Designing a minibinder against a DUF4780 domain-containing protein

The target is a DUF4780 domain-containing protein from Psylliodes chrysocephalus.

Target sequence: MYGISYKDAATSHLKVAIIDKTNPYGKITAEREILVKNTLMAELDKTVLYASCSKTKPPIFRFWTHSGEIMRVTCDDDLTLEWLKIKVPTLKIWKGATITIVRMDELPKLTKAALWIQREAQA

Starting binder sequence: NDAAEDVKKMTEEDIEEKKEEMREYVINLAEIFGSDDEEEVEKRYSRLAKGFEEFVREFRKEGN

In silico complex, binder last:
Amino acid sequence: MYGISYKDAATSHLKVAIIDKTNPYGKITAEREILVKNTLMAELDKTVLYASCSKTKPPIFRFWTHSGEIMRVTCDDDLTLEWLKIKVPTLKIWKGATITIVRMDELPKLTKAALWIQREAQA
Amino acid sequence: NDAAEDVKKMTEEDIEEKKEEMREYVINLAEIFGSDDEEEVEKRYSRLAKGFEEFVREFRKEGN
């Protein structure tokens, strides 16, 4: 009815979670979250250097937090989201890392599906 | 415009302006990522600024 701004409706797809598919509920520990952030900052530095040389817009993030062992990120625009979608799956920071992004609003459904897949693989 | 052509036309003022933009970007990113160590921010900025200066020098040599 009210209390939803146009900005919230237009940017809901820009709110994503970075998860580890090999862990229950997609959890990333605080120690590993630091490794992910440091690696992404290094990739962003390369991207910013390239953008500076070519007069293109670099990725911009609005919000980043780690709560409940889930990395929660808000991208500024679709260009930033696409950058994440490309870079996150390439992160091989620890042995067996399978890191991906999912929409924040789909996280409960994907967590349930991941639990079912994990259970199936154990059987 | 081709990035190489833009770089060849850059004045020293243009170069310093771009470096300041990179500094502001690095500072903002550190705030968002919760990385508030000023020494790390300065190291990251210094590497970017050096890389950009080397890029400009390299393209100017090829353009000559």

All structures and binding effects described here are computational predictions, not measurements.

The first variant changes the binder's Tyr25 to Trp and Leu29 to Gln, both in helix 2. Predicted binding to the target is improved. Trp25 keeps tyrosine's hydrogen bond to the backbone of target Pro59, and its larger ring reaches target Leu44 as well as Val48 and Pro58. Position 29 leaves Leu44, lies against target Ile60 and hydrogen-bonds to the backbone of Phe61, which a leucine side chain cannot do. The changes seem complementary, and both are carried forward in the best design so far.

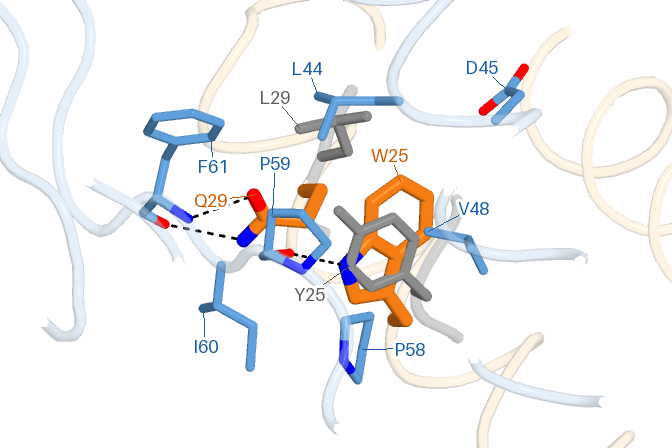
Tyr25 to Trp and Leu29 to Gln near target Leu44, Val48, Pro59 and Phe61, with old side chains gray, new ones orange and target residues blue. Each close-up shows one of several predicted models, with close polar atoms joined by dashes; the text counts only contacts that most of the models share.

If the binder takes on Ala3 to Tyr, Gln29 to Asn and Leu48 to Phe, its engagement will likely be severely impaired. No reliable complex emerges. Aromatic rings may crowd the places where Ala3 met target Cys53 and Leu48 met target Asp45, while asparagine may be too short to reach the Phe61 backbone. The changes are discarded.

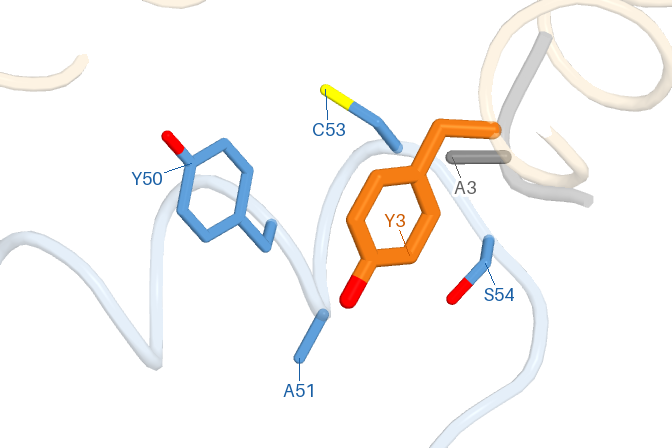
Ala3 to Tyr, with target Tyr50, Ala51, Cys53 and Ser54.

With Ala3 to Ile, Arg47 to Lys and Phe52 to Asp, engagement likely fades sharply. Ile3 shifts from target Cys53 to Tyr50, and Lys47 loses arginine's salt bridge to target Asp45. In helix 3, Asp52 hydrogen-bonds to target Ser52, but probably cannot replace a ring that covered both Ser52 and Cys53. None of these is kept.

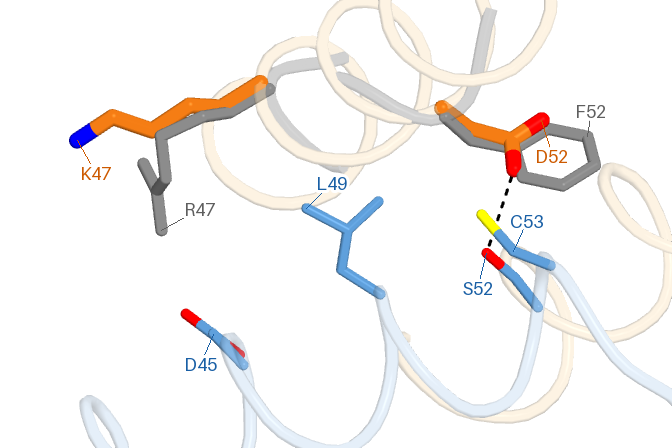
Phe52 to Asp and Arg47 to Lys, with target Asp45, Leu49, Ser52 and Cys53.

As a result of Asn28 to His and Ile32 to Thr, both in helix 2, predicted affinity decreases. Both new residues hydrogen-bond to the backbone of target Phe61, but position 32 loses target Arg62, and the binder's Gln29 loses target Ile60. Added hydrogen bonds must repay the cost of shedding water, and here they may not offset the lost packing. The pair is dropped.

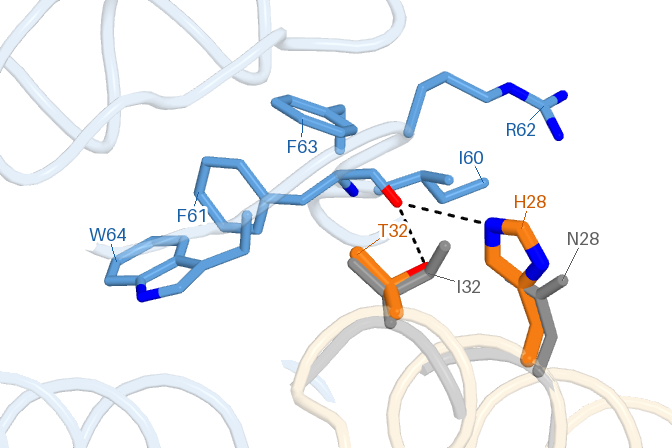
Ile32 to Thr and Asn28 to His, with target Ile60, Phe61, Arg62 and Phe63.

The modelled interaction suffers greatly in the variant with Lys18 to Leu and Phe52 to Trp. Both original residues touched target Ser52, and the variant finds no dependable binding position. Tryptophan may be too large for this spot, or leucine may suit the polar neighborhood poorly. Neither is retained.

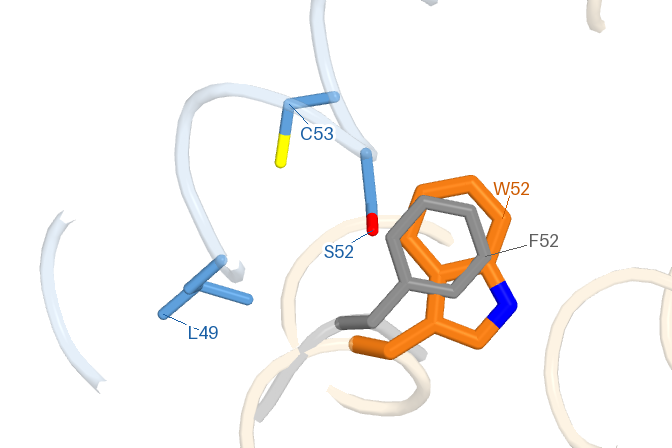
Phe52 to Trp, with target Leu49, Ser52 and Cys53.

Under Arg44 to Tyr and Phe52 to Ala, predicted binding is badly impaired, with no convincing complex. Tyrosine cannot form arginine's salt bridge to target Asp45, and alanine removes the ring that lay over target Ser52 and Cys53. Either loss could be responsible, and the best design so far stands.

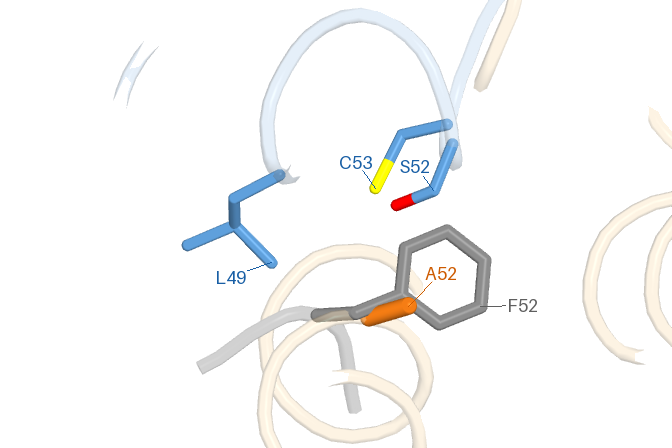
Phe52 to Ala, with target Leu49, Ser52 and Cys53.

If the binder takes on Ser35 to Tyr, Glu39 to Lys and Leu48 to Ile, its engagement will likely be preserved. From the loop after helix 2, Tyr35 keeps target Met41, reaches Lys37 and hydrogen-bonds to Asn38. Ile48 adds target Leu49, while position 39 stays clear of the target. The binder's Met22 loses target Ser52. A broader contact surface brings no net gain here, and the variant is set aside.

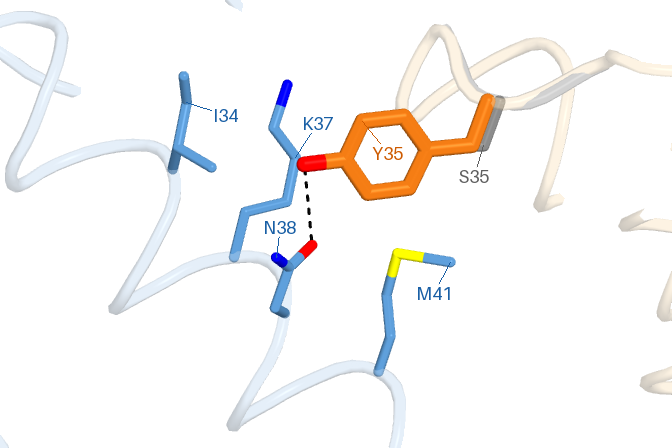
Ser35 to Tyr, with target Lys37, Asn38 and Met41.

With Asp6 to Thr, Ile32 to Val and Gly51 to Pro, engagement likely remains steady. Thr6, in helix 1, touches target Cys53 as well as Ser54. Val32 keeps the target strand around Arg62 and adds Trp64, and Pro51 meets target Leu49, which glycine only grazed. Proline tends to distort the middle of a helix, which might cancel these gains. The changes are not adopted.

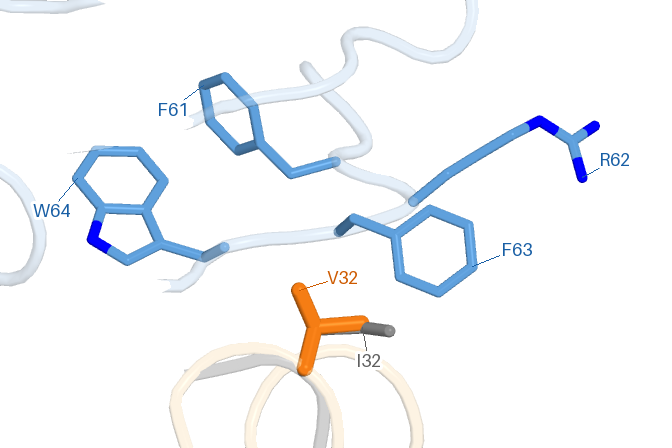
Ile32 to Val, with target Phe61, Arg62, Phe63 and Trp64.

As a result of Ala3 to Pro and Gly51 to Ala, predicted affinity increases. Pro3 keeps target Cys53 and adds Tyr50, and it sits in the first turn of helix 1, where proline is easily accommodated. Ala51 brings a methyl group to target Leu49 and should support helix 3 better than glycine. Either or both may help, and both join the best design so far.

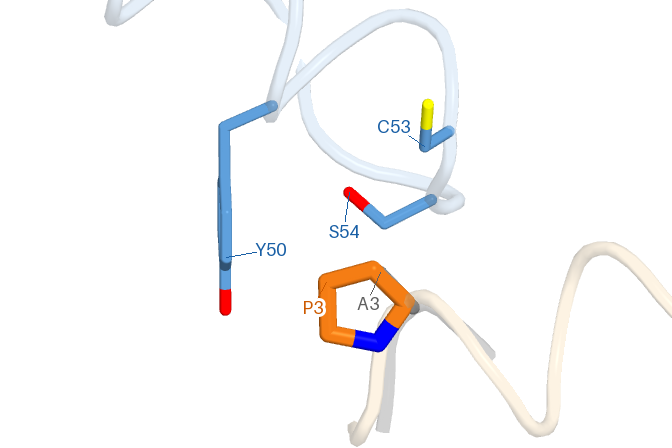
Ala3 to Pro, with target Tyr50, Cys53 and Ser54.

The computed interaction suffers heavily with Met22 to Asn, Phe33 to Lys and Leu48 to Asp. No stable arrangement is found. Lys33 would put a charge where phenylalanine nestled among target Met41, Leu44, Phe61 and Trp64, close to the like charge of Lys37. Asp48 could similarly repel target Asp45. Met22 had only brushed the target. All three changes are discarded.

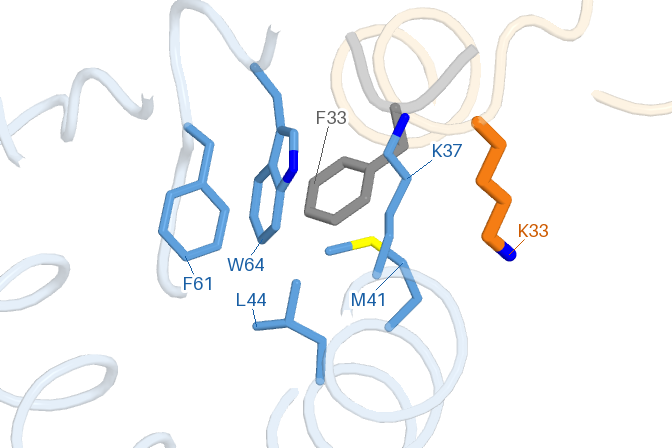
Phe33 to Lys, with target Lys37, Met41, Leu44, Phe61 and Trp64.

Under Ile32 to Val and Ser35 to Gln, predicted binding is preserved. Valine, branched and nonpolar like isoleucine, still covers target Phe61, Arg62 and Phe63, and Gln35 meets target Met41 as serine did. The binder's Arg44 packs less closely against target Asp45. With no clear gain, the best design so far is unchanged.

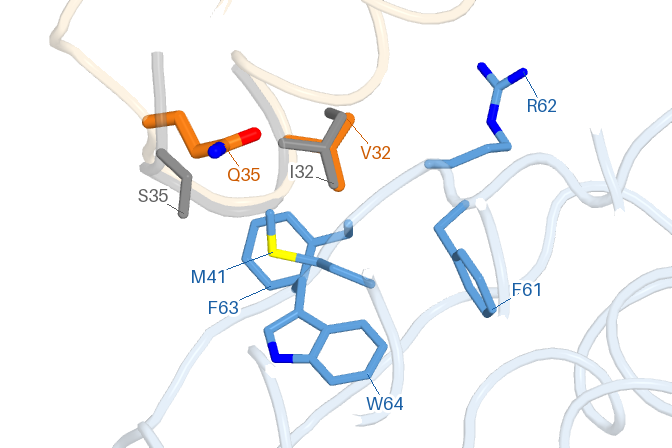
Ile32 to Val and Ser35 to Gln, with target Met41, Phe61, Arg62 and Phe63.

If the binder takes on Val7 to Ala and Arg44 to Lys, its engagement will likely be impaired. Lys44 maintains the salt bridge to target Asp45, but Ala7, in helix 1, hardly reaches target Cys53, and the binder's Ser35 loses target Met41. Thinner packing is a plausible cause, though lysine may also be a poorer partner than arginine. Neither change is kept.

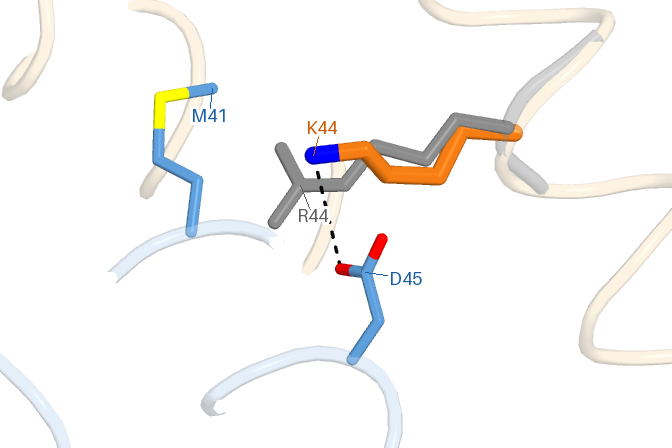
Arg44 to Lys, with target Met41 and Asp45.

With Trp25 to Arg and Leu48 to Phe, engagement likely falls steeply, and no trustworthy complex forms. Arginine puts a flexible, charged chain where a flat ring lay on nonpolar target Leu44, Val48 and Pro58. Phe48 also appeared in an earlier variant that fared badly, so arginine cannot take all the blame. Both are dropped.

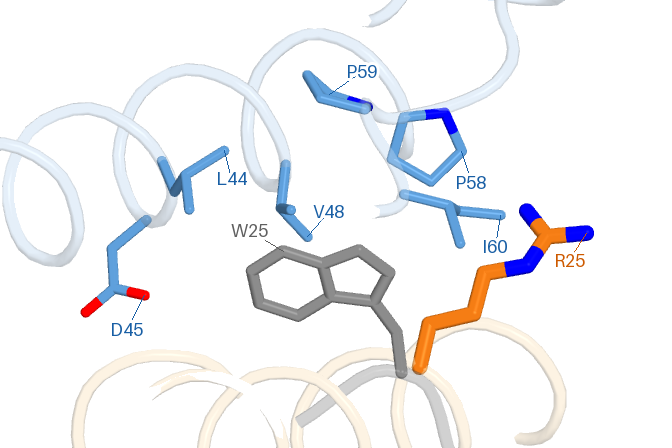
Trp25 to Arg, laid onto the earlier design's pose, with target Leu44, Val48, Pro58 and Pro59.

As a result of Pro3 to Ala and Lys18 to Phe, predicted affinity decreases greatly. Ala3 trades target Tyr50 and Cys53 for Ser54, which the binder's Asp6 no longer touches. Phe18 rests against target Lys55, where lysine had only skimmed Ser52 and Ser54. Alanine served in earlier designs, which casts suspicion on Phe18 without isolating it. The variant is set aside.

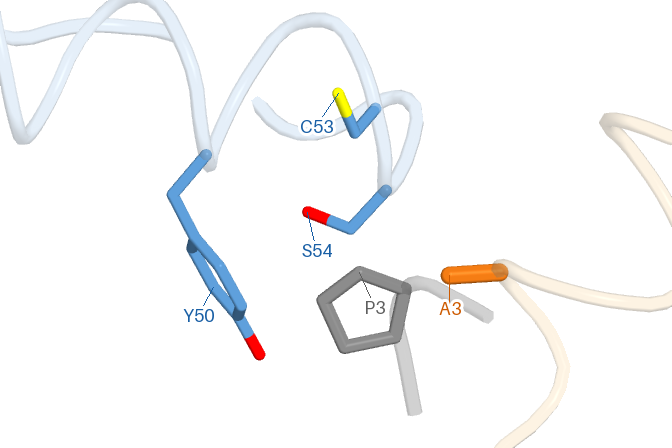
Pro3 to Ala, with target Tyr50, Cys53 and Ser54.

The modelled interaction is essentially unaffected by Asp6 to Val, Phe33 to Gly and Phe55 to Lys. Val6 spreads from target Ser54 to Cys53 and Lys55. Meanwhile, Gly33 gives up nearly all of phenylalanine's contacts around target Met41, and the binder's Lys55, in helix 3, only grazes target Cys53. Val6 may compensate, but the contacts do not explain why losing two rings costs so little. The changes are not adopted.

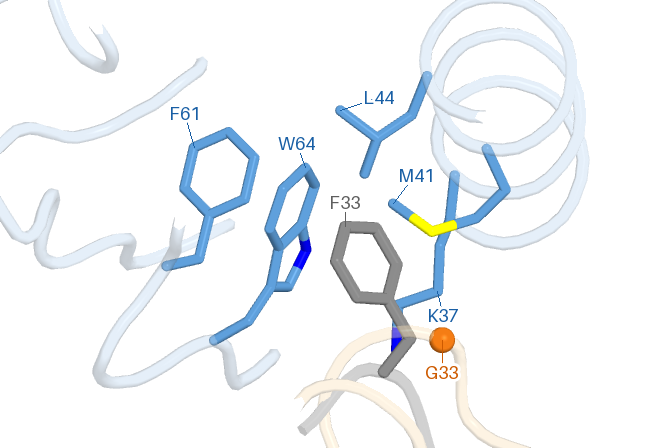
Phe33 to Gly, with target Lys37, Met41, Leu44, Phe61 and Trp64.

Under Asp6 to Val, Lys18 to Gln and Leu48 to Ile, predicted binding is improved. Val6 again spans target Cys53, Ser54 and Lys55, and Ile48 adds target Val48 and Leu49 to its contact with Asp45. Gln18 makes only faint contact, but removes a positive charge near target Lys55. That may help this lysine form its new salt bridge with the binder's Asp14. The binder's Met10 also meets that lysine, and Asn1 reaches target Thr56. The credit cannot be divided, and all three changes enter the best design so far.

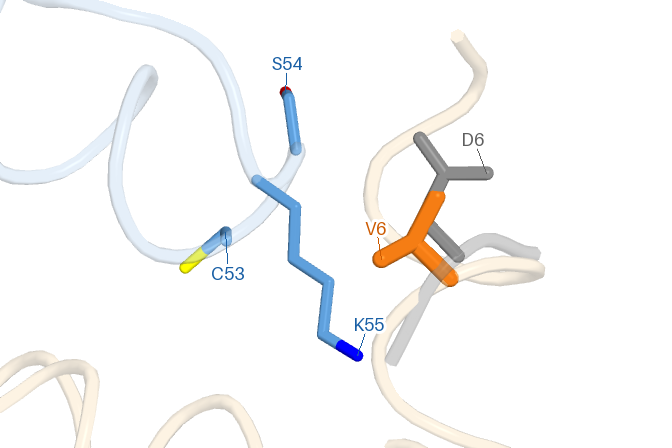
Asp6 to Val, with target Cys53, Ser54 and Lys55.

If the binder takes on Asp14 to Glu and Lys43 to Ala, its engagement will likely be preserved. The longer acid in helix 2 still pairs with target Lys55, suggesting that charge matters more than length. Position 43 has no lasting target contact either way, and the binder's Asn1 slips off target Thr56. The best design so far stays.

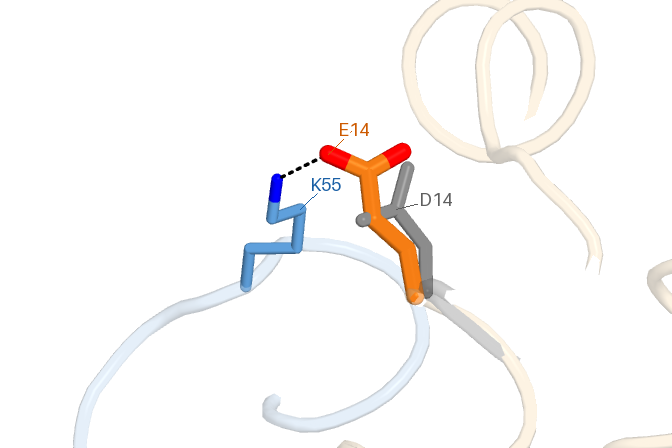
Asp14 to Glu, with target Lys55.

When Ile32 to Val and Ser35 to Gln are tried on this newer background, engagement likely remains steady. Val32 holds target Phe61, Arg62 and Phe63, and Gln35 holds target Met41. The binder's Asn1 loses target Thr56 and its Arg47 loses the salt bridge to target Asp45, so those contacts appear dispensable here. The pair is not carried forward.

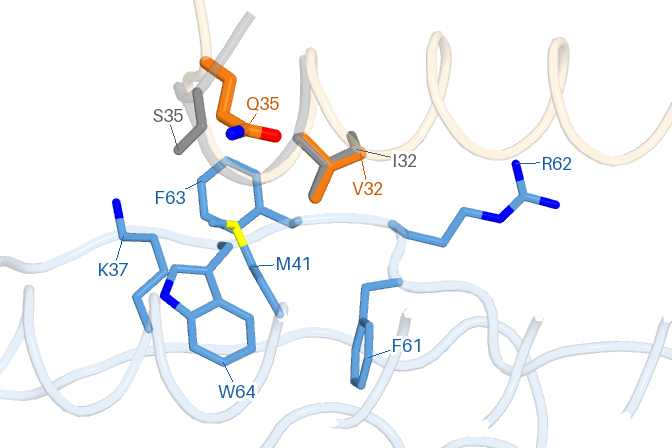
Ile32 to Val and Ser35 to Gln, with target Lys37, Met41, Phe61, Arg62 and Phe63.

As a result of Pro3 to Val and Ser35 to Asn, predicted affinity decreases. Both positions keep their partners, target Tyr50 and Cys53 for one and Met41 for the other. Elsewhere, the binder's Asn1, Val6 and Ile48 lose target Thr56, Cys53 and Leu49 respectively, although its Phe52 gains Leu49. Proline's rigidity may help seat helix 1, but Asn35 could also be responsible. Both changes are discarded.

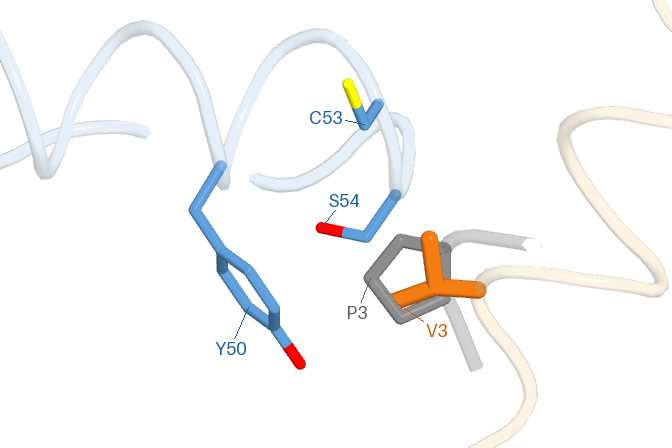
Pro3 to Val, with target Tyr50, Cys53 and Ser54.

The best design overall carries Ala3 to Pro, Asp6 to Val, Lys18 to Gln, Tyr25 to Trp, Leu29 to Gln, Leu48 to Ile and Gly51 to Ala. It is predicted to bind far better than the starting design, with a confidently modelled interface.

Final binder sequence: NDPAEVVKKMTEEDIEEQKEEMREWVINQAEIFGSDDEEEVEKRYSRIAKAFEEFVREFRKEGN

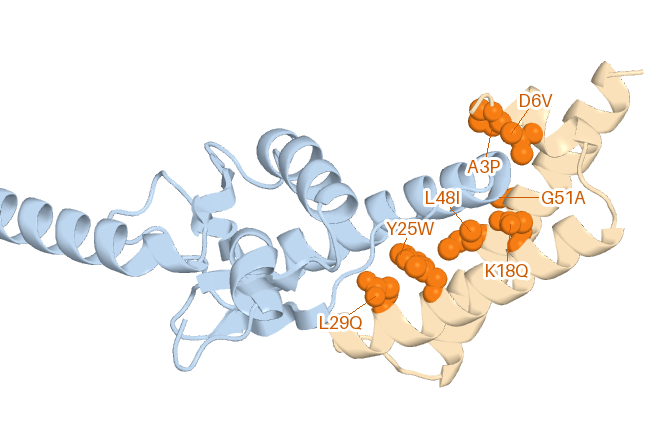
The whole final complex, with the target pale blue, the binder pale orange and the side chains that differ from the start as orange spheres.

The predictions favor a binder that covers the target's helix from Met41 to Ser54 and grips the loop and strand that follow. In helix 2, they favor a large aromatic at position 25 over target Leu44, Val48 and Pro58, glutamine at 29 to hydrogen-bond with the backbone of target Phe61, and isoleucine or valine at 32 along the strand. The binder's Phe33 makes broad contact around target Met41, though one variant manages without it.

Around target Cys53, the predictions favor compact nonpolar residues from helix 1, namely Pro3, Val6 and Val7, together with Phe52 from helix 3. Every variant that replaces Phe52 fares far worse, although each carries other changes too. The binder's Ile48 and Ala51 suit target Leu49. The favored charges are arginines at 44 and 47 facing target Asp45, and an acid at 14 facing target Lys55, with neutral glutamine nearby at 18.

The changes to avoid, judged from variants with several changes at once, are bulky nonpolar residues at binder position 18, an aromatic or acid at 48, charges at 25, 33 or 52, and trading away nonpolar packing at 7 or 32.